Mutating a nanobody against a sponge CARD domain

A glutamate on one of the target's helices is the most distinctive residue of this site, meeting two tyrosines and an arginine of the starting nanobody. Nearby lie a glutamine, a lysine and a valine-bearing loop. The target is a CARD domain-containing protein from the sponge Amphimedon queenslandica, possibly just one domain of it. Every structure here, and every gain, loss or neutral effect, is a computational estimate rather than a measurement.

Target sequence: NPKDILRTHSDKLVHAISVNLYNVTDALYAKELIPQQTKDEVHVQGVADNKKASNLVYVLEGQLESSLNPEQYLIDICHVLINQQHRTLTDIATSILHQLGECVCVYIISDQYSHYISIH

Starting nanobody: QVQLQESGGGLVQAGGSLRLSCAVSGISVNKATNYWYRQAPGKQRELVAIIYVDGDIAYADSAKGRFTISRDNTKNTVYLQMDNLKPEDTAVYYCNARRRGATYWGQGTQVTVSS

Co-folded model of the target and the binder:
């Protein structure tokens, strides 16, 4: 189920997100996947990026748990992660999508090339 | 039923101090992340201070060095000690708590700092 899938990847997500924290946060907010409060929290001073990333993943888990459509919510998160065009985030996101049983089209924009992952 | 009630606001001269209180019922303050926000007339609500579940604390730049967030688990209350107050600190101050996927707001308390 989506909650267990996200939880299994949470440690990897915390580390990967902390390297690209602000861009990931702003993209999640732009897609209405996190509330304004979470965006504001990430932008405060005096908290280490890995702590902020841990808190962000905790918020995602809570939002997923309360979502009317948890599978779609997790899919939407994964698309944001892939759009960061960061190898580690893409690897995590595609692993999550594979576990959801989704047919995944992954675009890697390096000279306009793209790759697809087909799930039967 | 979760309820948050702010108190301790009022009129104070610049350079003075105030202590705001946020009495919480329905959840334990030590099992939530607790926030103070403020909103000045005609401005967007802005974050002032955070105290996380594990006790770590963060401040907005405008509050750093002058404001102190704390909590008292036995009274289930969150505090904002505000020192060296300036006219630009004039705002309605709101406490807020987040636990899991839910967030809760108080009604706010007015702080007015005269020059």
């Amino acid at each position: 189920n989506p909650k267990d899938i996200l939880r299994t990847h949470s440690d990897k997500l915390v580390h990967a997100i902390s390297v690209n924290l602000y861009n990931v946060t702003d993209a999640l907010y732009a897609k209405e996947l996190i509330p304004q409060q979470t965006k504001d929290e990430v932008h405060v001073q005096g908290v280490a990026d890995n702590k902020k990333a841990s808190n962000l993943v905790y918020v995602l888990e809570g939002q997923l748990e309360s979502s009317l459509n948890p599978e779609q919510y997790l899919i939407d998160i994964c698309h944001v992660l892939i759009n960061q065009q960061h190898r580690t985030l893409t690897d995590i996101a595609t692993s999550i999508l594979h576990q959801l049983g989704e047919c995944v089209c992954v675009y890697i924009i390096s000279d306009q090339y793209s790759h697809y992952i087909s799930i039967h | 039923q979760v309820q948050l009630q702010e108190s301790g606001g009022g009129l104070v001269q610049a350079g003075g101090s105030l202590r705001l209180s946020c009495a919480v019922s329905g959840i334990s303050v030590n099992k939530a992340t607790n926030y103070w926000y403020r909103q000045a007339p005609g401005k967007q609500r802005e974050l002032v201070a955070i105290i996380y579940v594990d006790g770590d604390i963060a401040y907005a730049d405008s509050a750093k060095g002058r404001f102190t967030i704390s909590r008292d688990n036995t009274k289930n209350t969150v505090y904002l000690q505000m020192d060296n107050l300036k006219p630009e600190d004039t705002a309605v101050y709101y406490c807020n708590a987040r636990r899991r996927g839910a967030t809760y707001w108080g009604q706010g308390t007015q702080v007015t700092v005269s020059s």

Residues are numbered sequentially along each chain, not by an antibody scheme. All mutations are in the binder, and each candidate is built from and compared with the incumbent, the best design so far.

Is binding gained or reduced with G101A, at a CDR3 glycine that only grazes the target's Gly62? Neither; predicted binding is about the same. The new methyl group rests against target Gln63, while binder Leu47 loses contact with target Asp40. The two changes may cancel, and the starting design remains the incumbent.

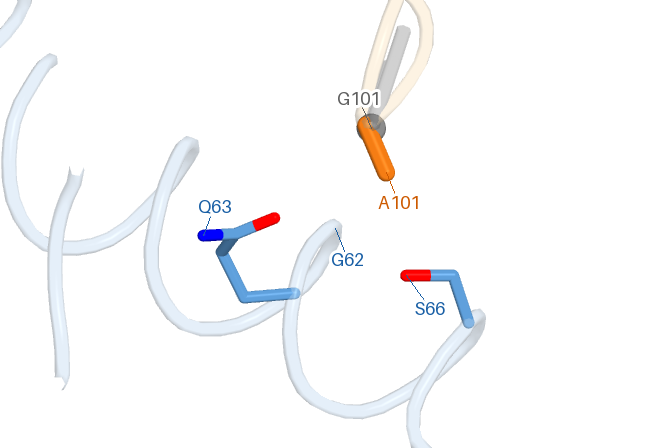
G101A near target Gly62, Gln63 and Ser66, with the old side chain in gray, the new one in orange and target residues in blue. These views use one predicted model apiece and draw its polar contacts as dashes; the text follows the consensus of the predictions, so the two can differ.

If only improved binding counts, does Y59F qualify, given that this CDR2 tyrosine just brushes target Val44 and Gln45? It doesn't; modelled binding is flat. Phe59 forms a backbone-to-backbone hydrogen bond with target Gln45, which needs no particular side chain. The tyrosine's hydroxyl seems to matter little, and the mutation is dropped.

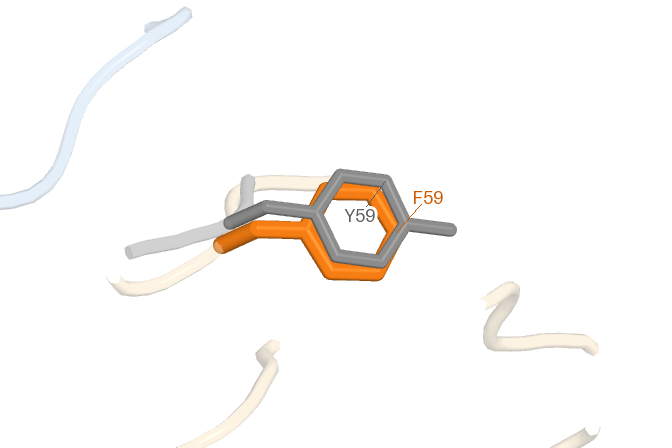
Y59F, with no target residue close enough to be drawn.

Is A58G, at a CDR2 alanine that sits against target Val44, positive, negative or null for affinity? Positive, the prediction says, and it becomes the incumbent. Gly58 only skims target Val44, Gln45 and Val47, but binder Tyr59 gains the backbone hydrogen bond to target Gln45, and framework Lys64 now leans on that glutamine too. Removing the methyl group probably lets this strand settle closer to the target's loop.

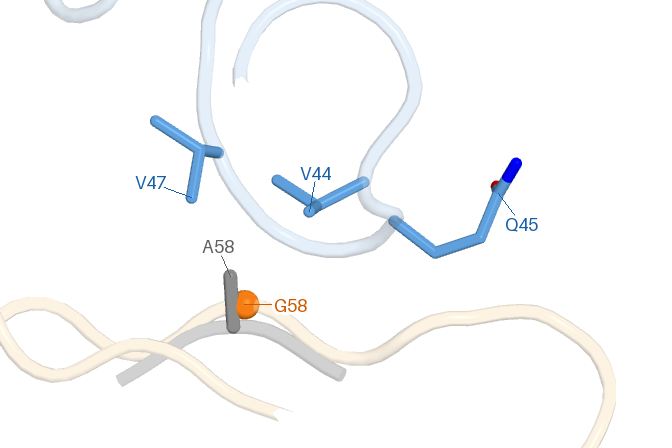
A58G beside target Val44, Gln45 and Val47.

Does binding rise or fall with V53M, at a CDR2 valine with no lasting target contact? It is predicted to rise, and Met53 is carried forward. The methionine makes light contact with the target's helical Tyr58. A longer, flexible, nonpolar side chain may reach a ring that valine cannot, though so faint a contact is only a partial explanation.

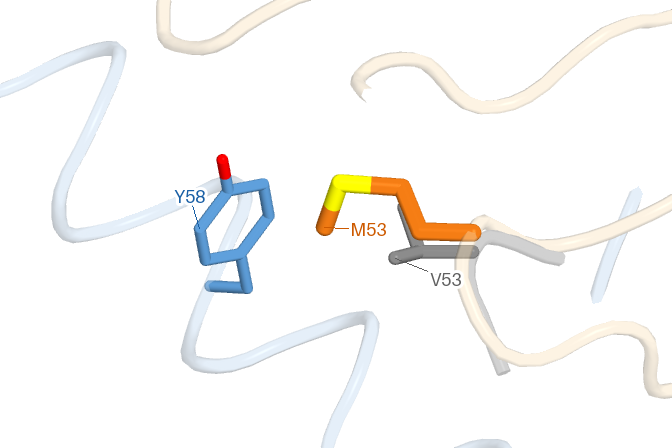
V53M beside target Tyr58.

On a budget reserved for better binders, does G58F qualify, replacing the glycine that skims target Val44, Gln45 and Val47? It doesn't; predicted binding drops sharply. The complex cannot be modelled reliably, so there are no new contacts to read. A phenyl ring is probably too bulky this close to the loop, and Gly58 stays.

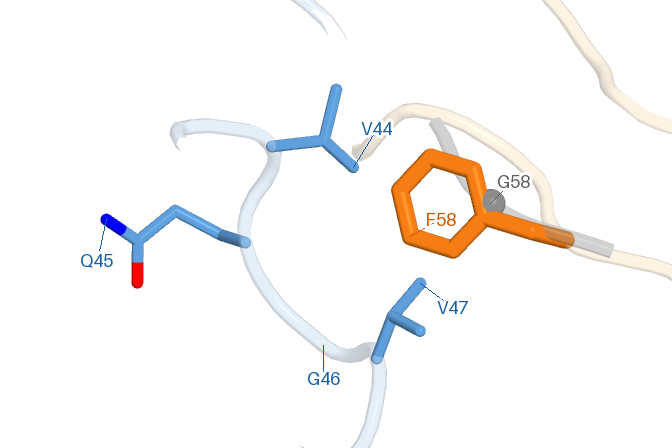
G58F with target Val44, Gln45, Gly46 and Val47.

How does I57Q rate for affinity, at a CDR2 isoleucine on the fringe of target Gln45, Gly46 and Val47? Null, most likely; the prediction hardly moves. Glutamine keeps the same faint contacts, suggesting that the target is indifferent to polarity here. The incumbent stands.

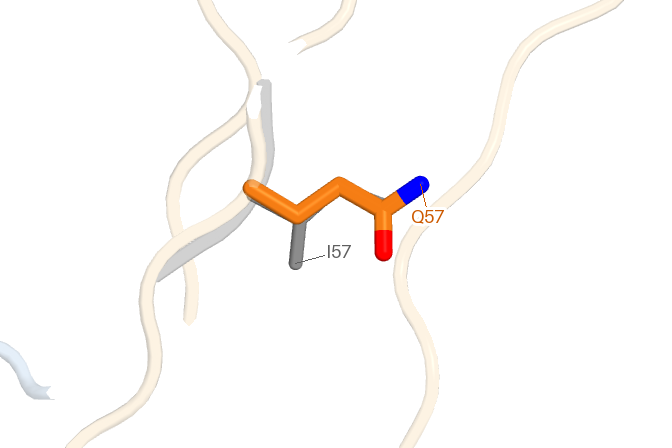
I57Q, with no target residue near enough to show.

Is binding gained or reduced with Y59D, now that binder Tyr59 shares a backbone hydrogen bond with target Gln45? Neither; computed binding is essentially unchanged. Asp59 keeps the bond, although binder Lys64 slips away from that glutamine. The main chain appears to do the work at this position, and Tyr59 is retained.

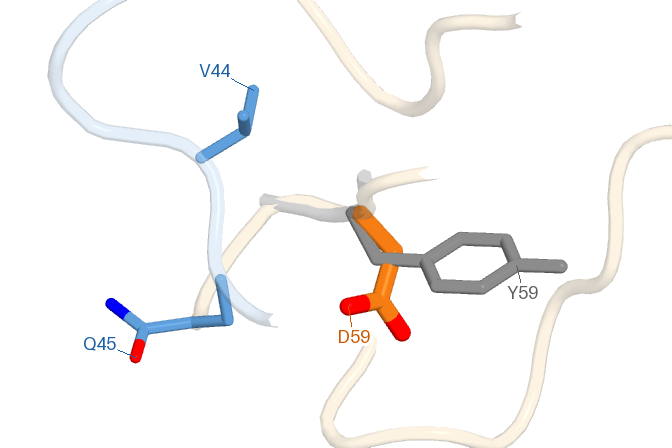
Y59D near target Val44 and Gln45.

If a variant must improve binding, does Y52N make the cut, replacing a CDR2 ring that lies against target Val47, Lys51 and Asn55? It doesn't; predicted binding falls a long way. No trustworthy binding arrangement emerges. Asparagine is probably too small to cover the surface that the ring spans between the target's loop and helix, so Tyr52 stays.

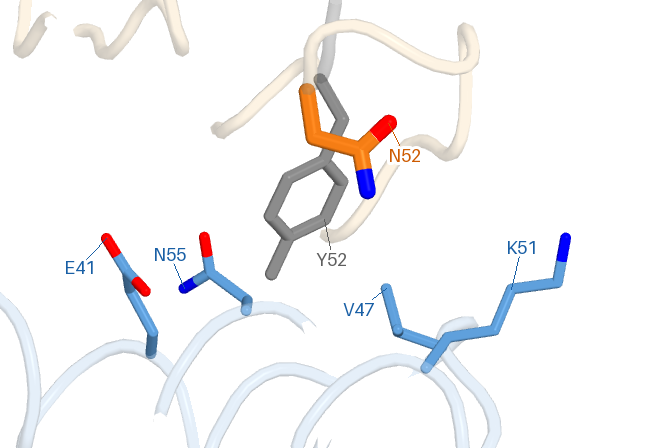
Y52N with target Glu41, Val47, Lys51 and Asn55.

Is G58A, which restores the original alanine where glycine skims target Val44, Gln45 and Val47, positive, negative or null? Strongly negative in the prediction, and it is discarded. The model finds no dependable placement for the binder. Even a methyl group may crowd the loop, but the size of the loss is unexplained, since this candidate differs from the starting design only by Met53.

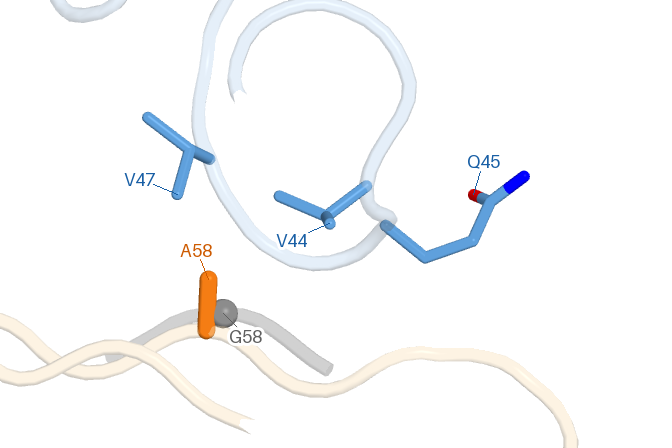
G58A beside target Val44, Gln45 and Val47.

Is binding gained or reduced with I50L+D56E+G101A? In CDR2, Ile50 contacts target Glu41 and Val44 and Asp56 contacts target Lys51, while CDR3 Gly101 grazes target Gly62, Gln63 and Ser66. Binding is predicted to gain, and all three join the incumbent. Each new residue keeps its predecessor's partners, so the contacts do not explain the improvement. Leucine preserves the nonpolar surface and glutamate the negative charge beside the lysine. G101A was neutral alone in an earlier background, and no single mutation can take the credit.

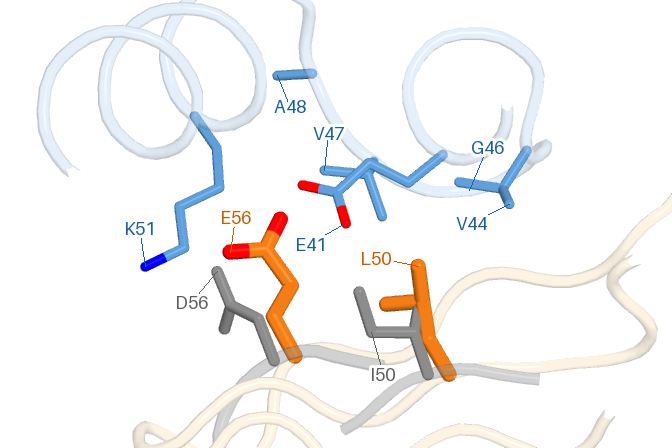
I50L and D56E with target Glu41, Val44, Gly46, Val47, Ala48 and Lys51.

With room only for improvements, does Y52D+E56A+R98G qualify? Binder Tyr52 lies against target Val47, Lys51 and Asn55, Glu56 contacts target Lys51, and CDR3 Arg98 hydrogen-bonds to target Gln37. It doesn't; modelled binding goes down, and the set is dropped. Asp52 forms a salt bridge with target Lys51 and a hydrogen bond with Asn55. Binder Ala56 and Asp54 also touch that lysine, but Gly98 scarcely reaches target Gln37, and binder Leu47 loses target Glu41. The new polar bonds apparently cannot make up for shrinking three side chains, though the blame cannot be divided.

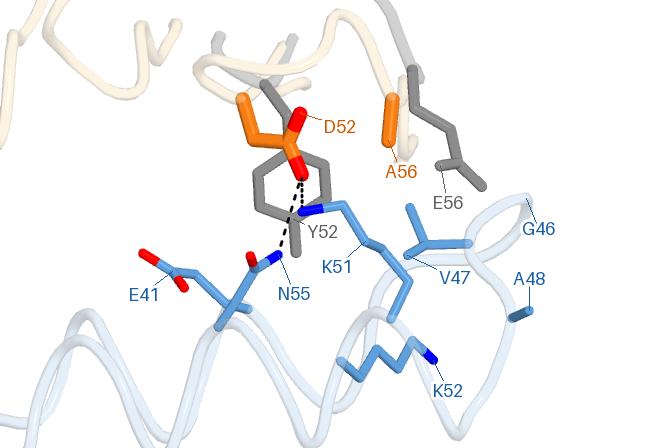
Y52D and E56A with target Glu41, Gly46, Val47, Ala48, Lys51, Lys52 and Asn55.

How does R98Y rate, replacing the arginine that hydrogen-bonds to target Gln37? Positive for predicted affinity, and it becomes the incumbent. Tyr98 nestles against target Pro35, Gln37 and Val59 and hydrogen-bonds to Gln63. Binder Tyr37 trades its hydrogen bond with target Gln37 for a bond and close contact with Asp40. Binder Tyr52 gains a hydrogen bond to target Glu41, while binder Tyr35 loses its packing against that glutamate. Tyrosine probably suits this partly nonpolar patch because its ring covers the proline and valine while its hydroxyl reaches a polar partner.

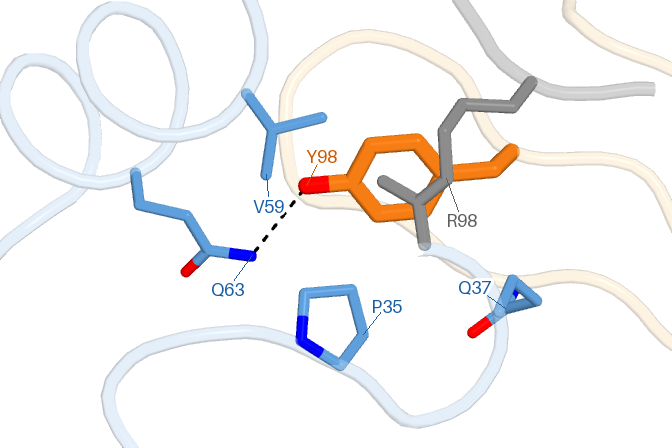
R98Y among target Pro35, Gln37, Val59 and Gln63.

Does binding rise or fall with G58Q, again at the glycine skimming target Val44, Gln45 and Val47? It falls steeply in the prediction, and Gly58 is kept. Gln58 presses against both target valines, but binder Leu50 loses target Val44, binder Leu47 loses target Glu41, and binder Tyr52 loses its hydrogen bond to that glutamate. The side chain seems to act as a wedge, making its own contacts at its neighbors' expense.

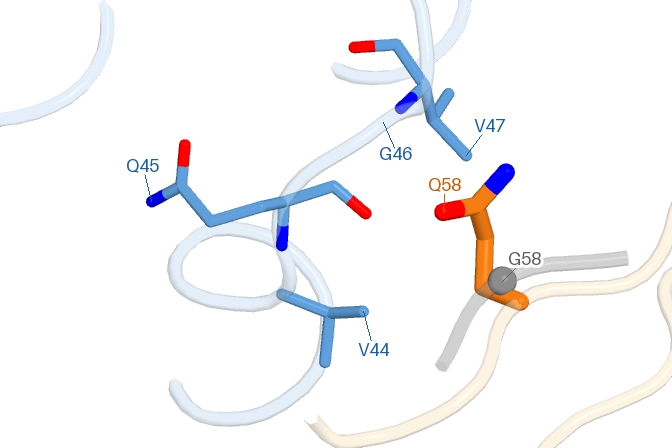
G58Q with target Val44, Gln45, Gly46 and Val47.

If only stronger binders are worth making, does Y35R qualify, at a CDR1 tyrosine that contacts target Gln37 and hydrogen-bonds to Glu41? It doesn't; computed binding goes down, so Tyr35 stays. Arg35 keeps target Gln37 and forms a salt bridge with Glu41, and binder Trp105 also meets Gln37. However, binder Asn96 and Thr103 lose their hydrogen bonds to that glutamine, and Tyr98 leaves target Pro35. The disturbance to CDR3 probably costs more than the charge pair returns.

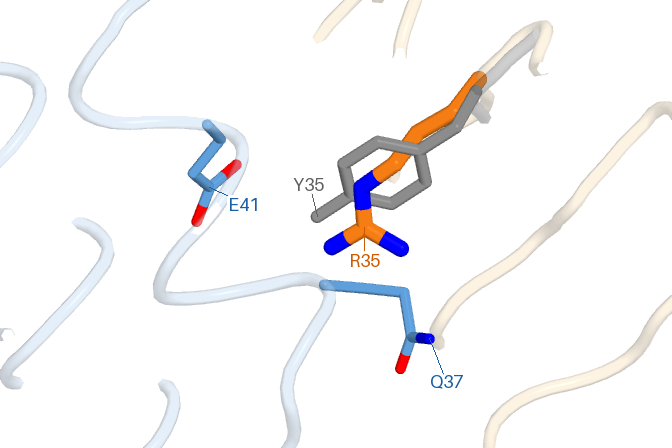
Y35R beside target Gln37 and Glu41.

Is I57L, at the isoleucine bordering target Gln45, Gly46 and Val47, positive, negative or null? Null, as far as the prediction can tell. Leucine makes the same glancing contacts, as glutamine did, so this side chain probably contributes little. Ile57 remains.

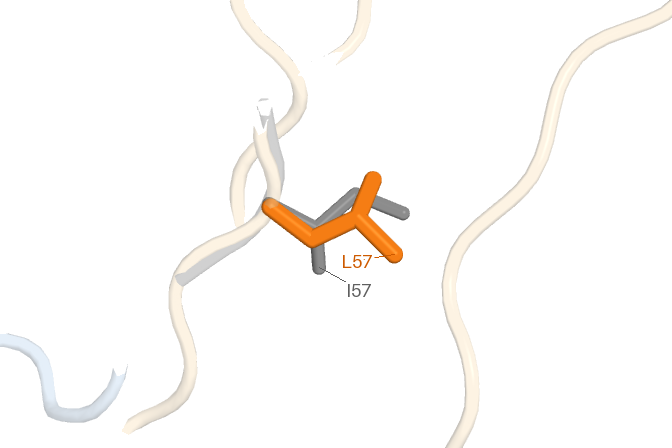
I57L, with no target residue within drawing range.

Is binding gained or reduced with Y59M, at the tyrosine whose backbone bonds to target Gln45? Neither; predicted binding holds level, and the incumbent stands. Met59 makes the same bond. Aromatic, acidic and flexible nonpolar replacements all behave alike here, as expected of a main-chain contact.

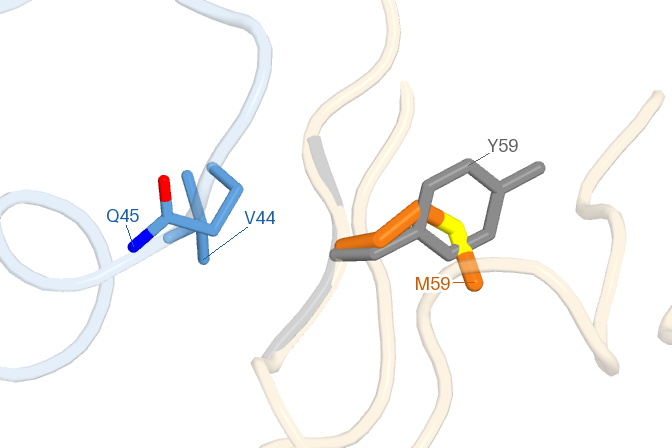
Y59M near target Val44 and Gln45.

If improvement is the requirement, does Y98D qualify, replacing the tyrosine that covers target Pro35, Gln37 and Val59 and bonds to Gln63? It doesn't; predicted binding declines, and Tyr98 is kept. Asp98 only brushes target Pro35 and Thr38. A short, charged side chain presumably can neither cover the nonpolar patch nor reach target Gln63.

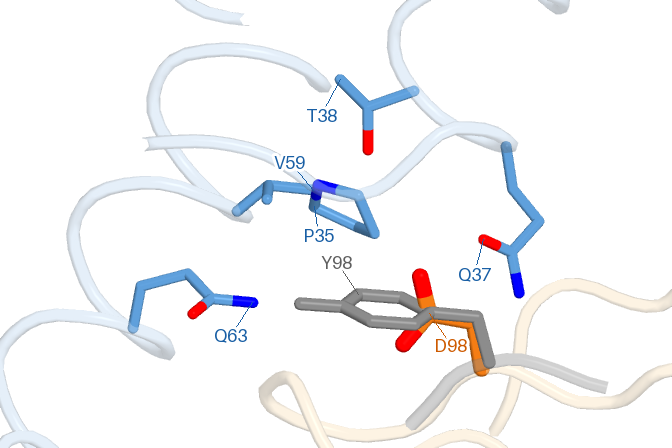
Y98D with target Pro35, Gln37, Thr38, Val59 and Gln63.

The best design overall carries I50L+V53M+D56E+A58G+R98Y+G101A. It is predicted to bind far better than the starting nanobody, and its interface is modelled with confidence.

Final nanobody: QVQLQESGGGLVQAGGSLRLSCAVSGISVNKATNYWYRQAPGKQRELVALIYMDGEIGYADSAKGRFTISRDNTKNTVYLQMDNLKPEDTAVYYCNAYRRAATYWGQGTQVTVSS

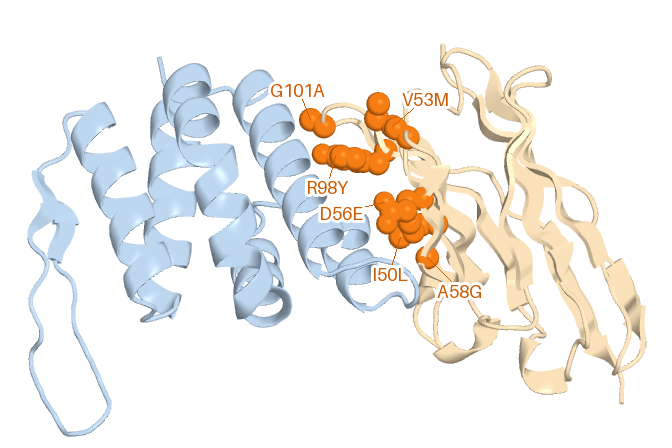
The final complex, with the target in pale blue, the binder in pale orange and the side chains that differ from the start as orange spheres.

The predictions favor a binder that meets this target with tyrosines. Binder Tyr35 and Tyr52 hydrogen-bond to target Glu41, and Tyr52 also covers target Val47, Lys51 and Asn55. Tyr98 fills the patch around target Pro35 and Val59 and bonds to Gln63, while framework Tyr37 engages target Asp40. Binder Asn96 and Thr103 supply hydrogen bonds to target Gln37.

Around these, the favored design places leucines at binder positions 47 and 50 against target Val44, and Met53 against target Tyr58. Acidic Asp54 and Glu56 face target Lys51, and binder Arg100 pairs with target Glu65, although these charges are never tested singly. The target's loop favors glycine at binder position 58, with the backbone of residue 59 bonding to target Gln45 and framework Asp61 and Lys64 also meeting that glutamine. Positions 57 and 59 tolerate every replacement tried.

The predictions argue against a side chain at binder position 58, against small polar residues at 52 or 98, and against giving up the ring at 35 for a salt bridge. On this surface, a new contact appears to help only if the neighboring residues stay well seated.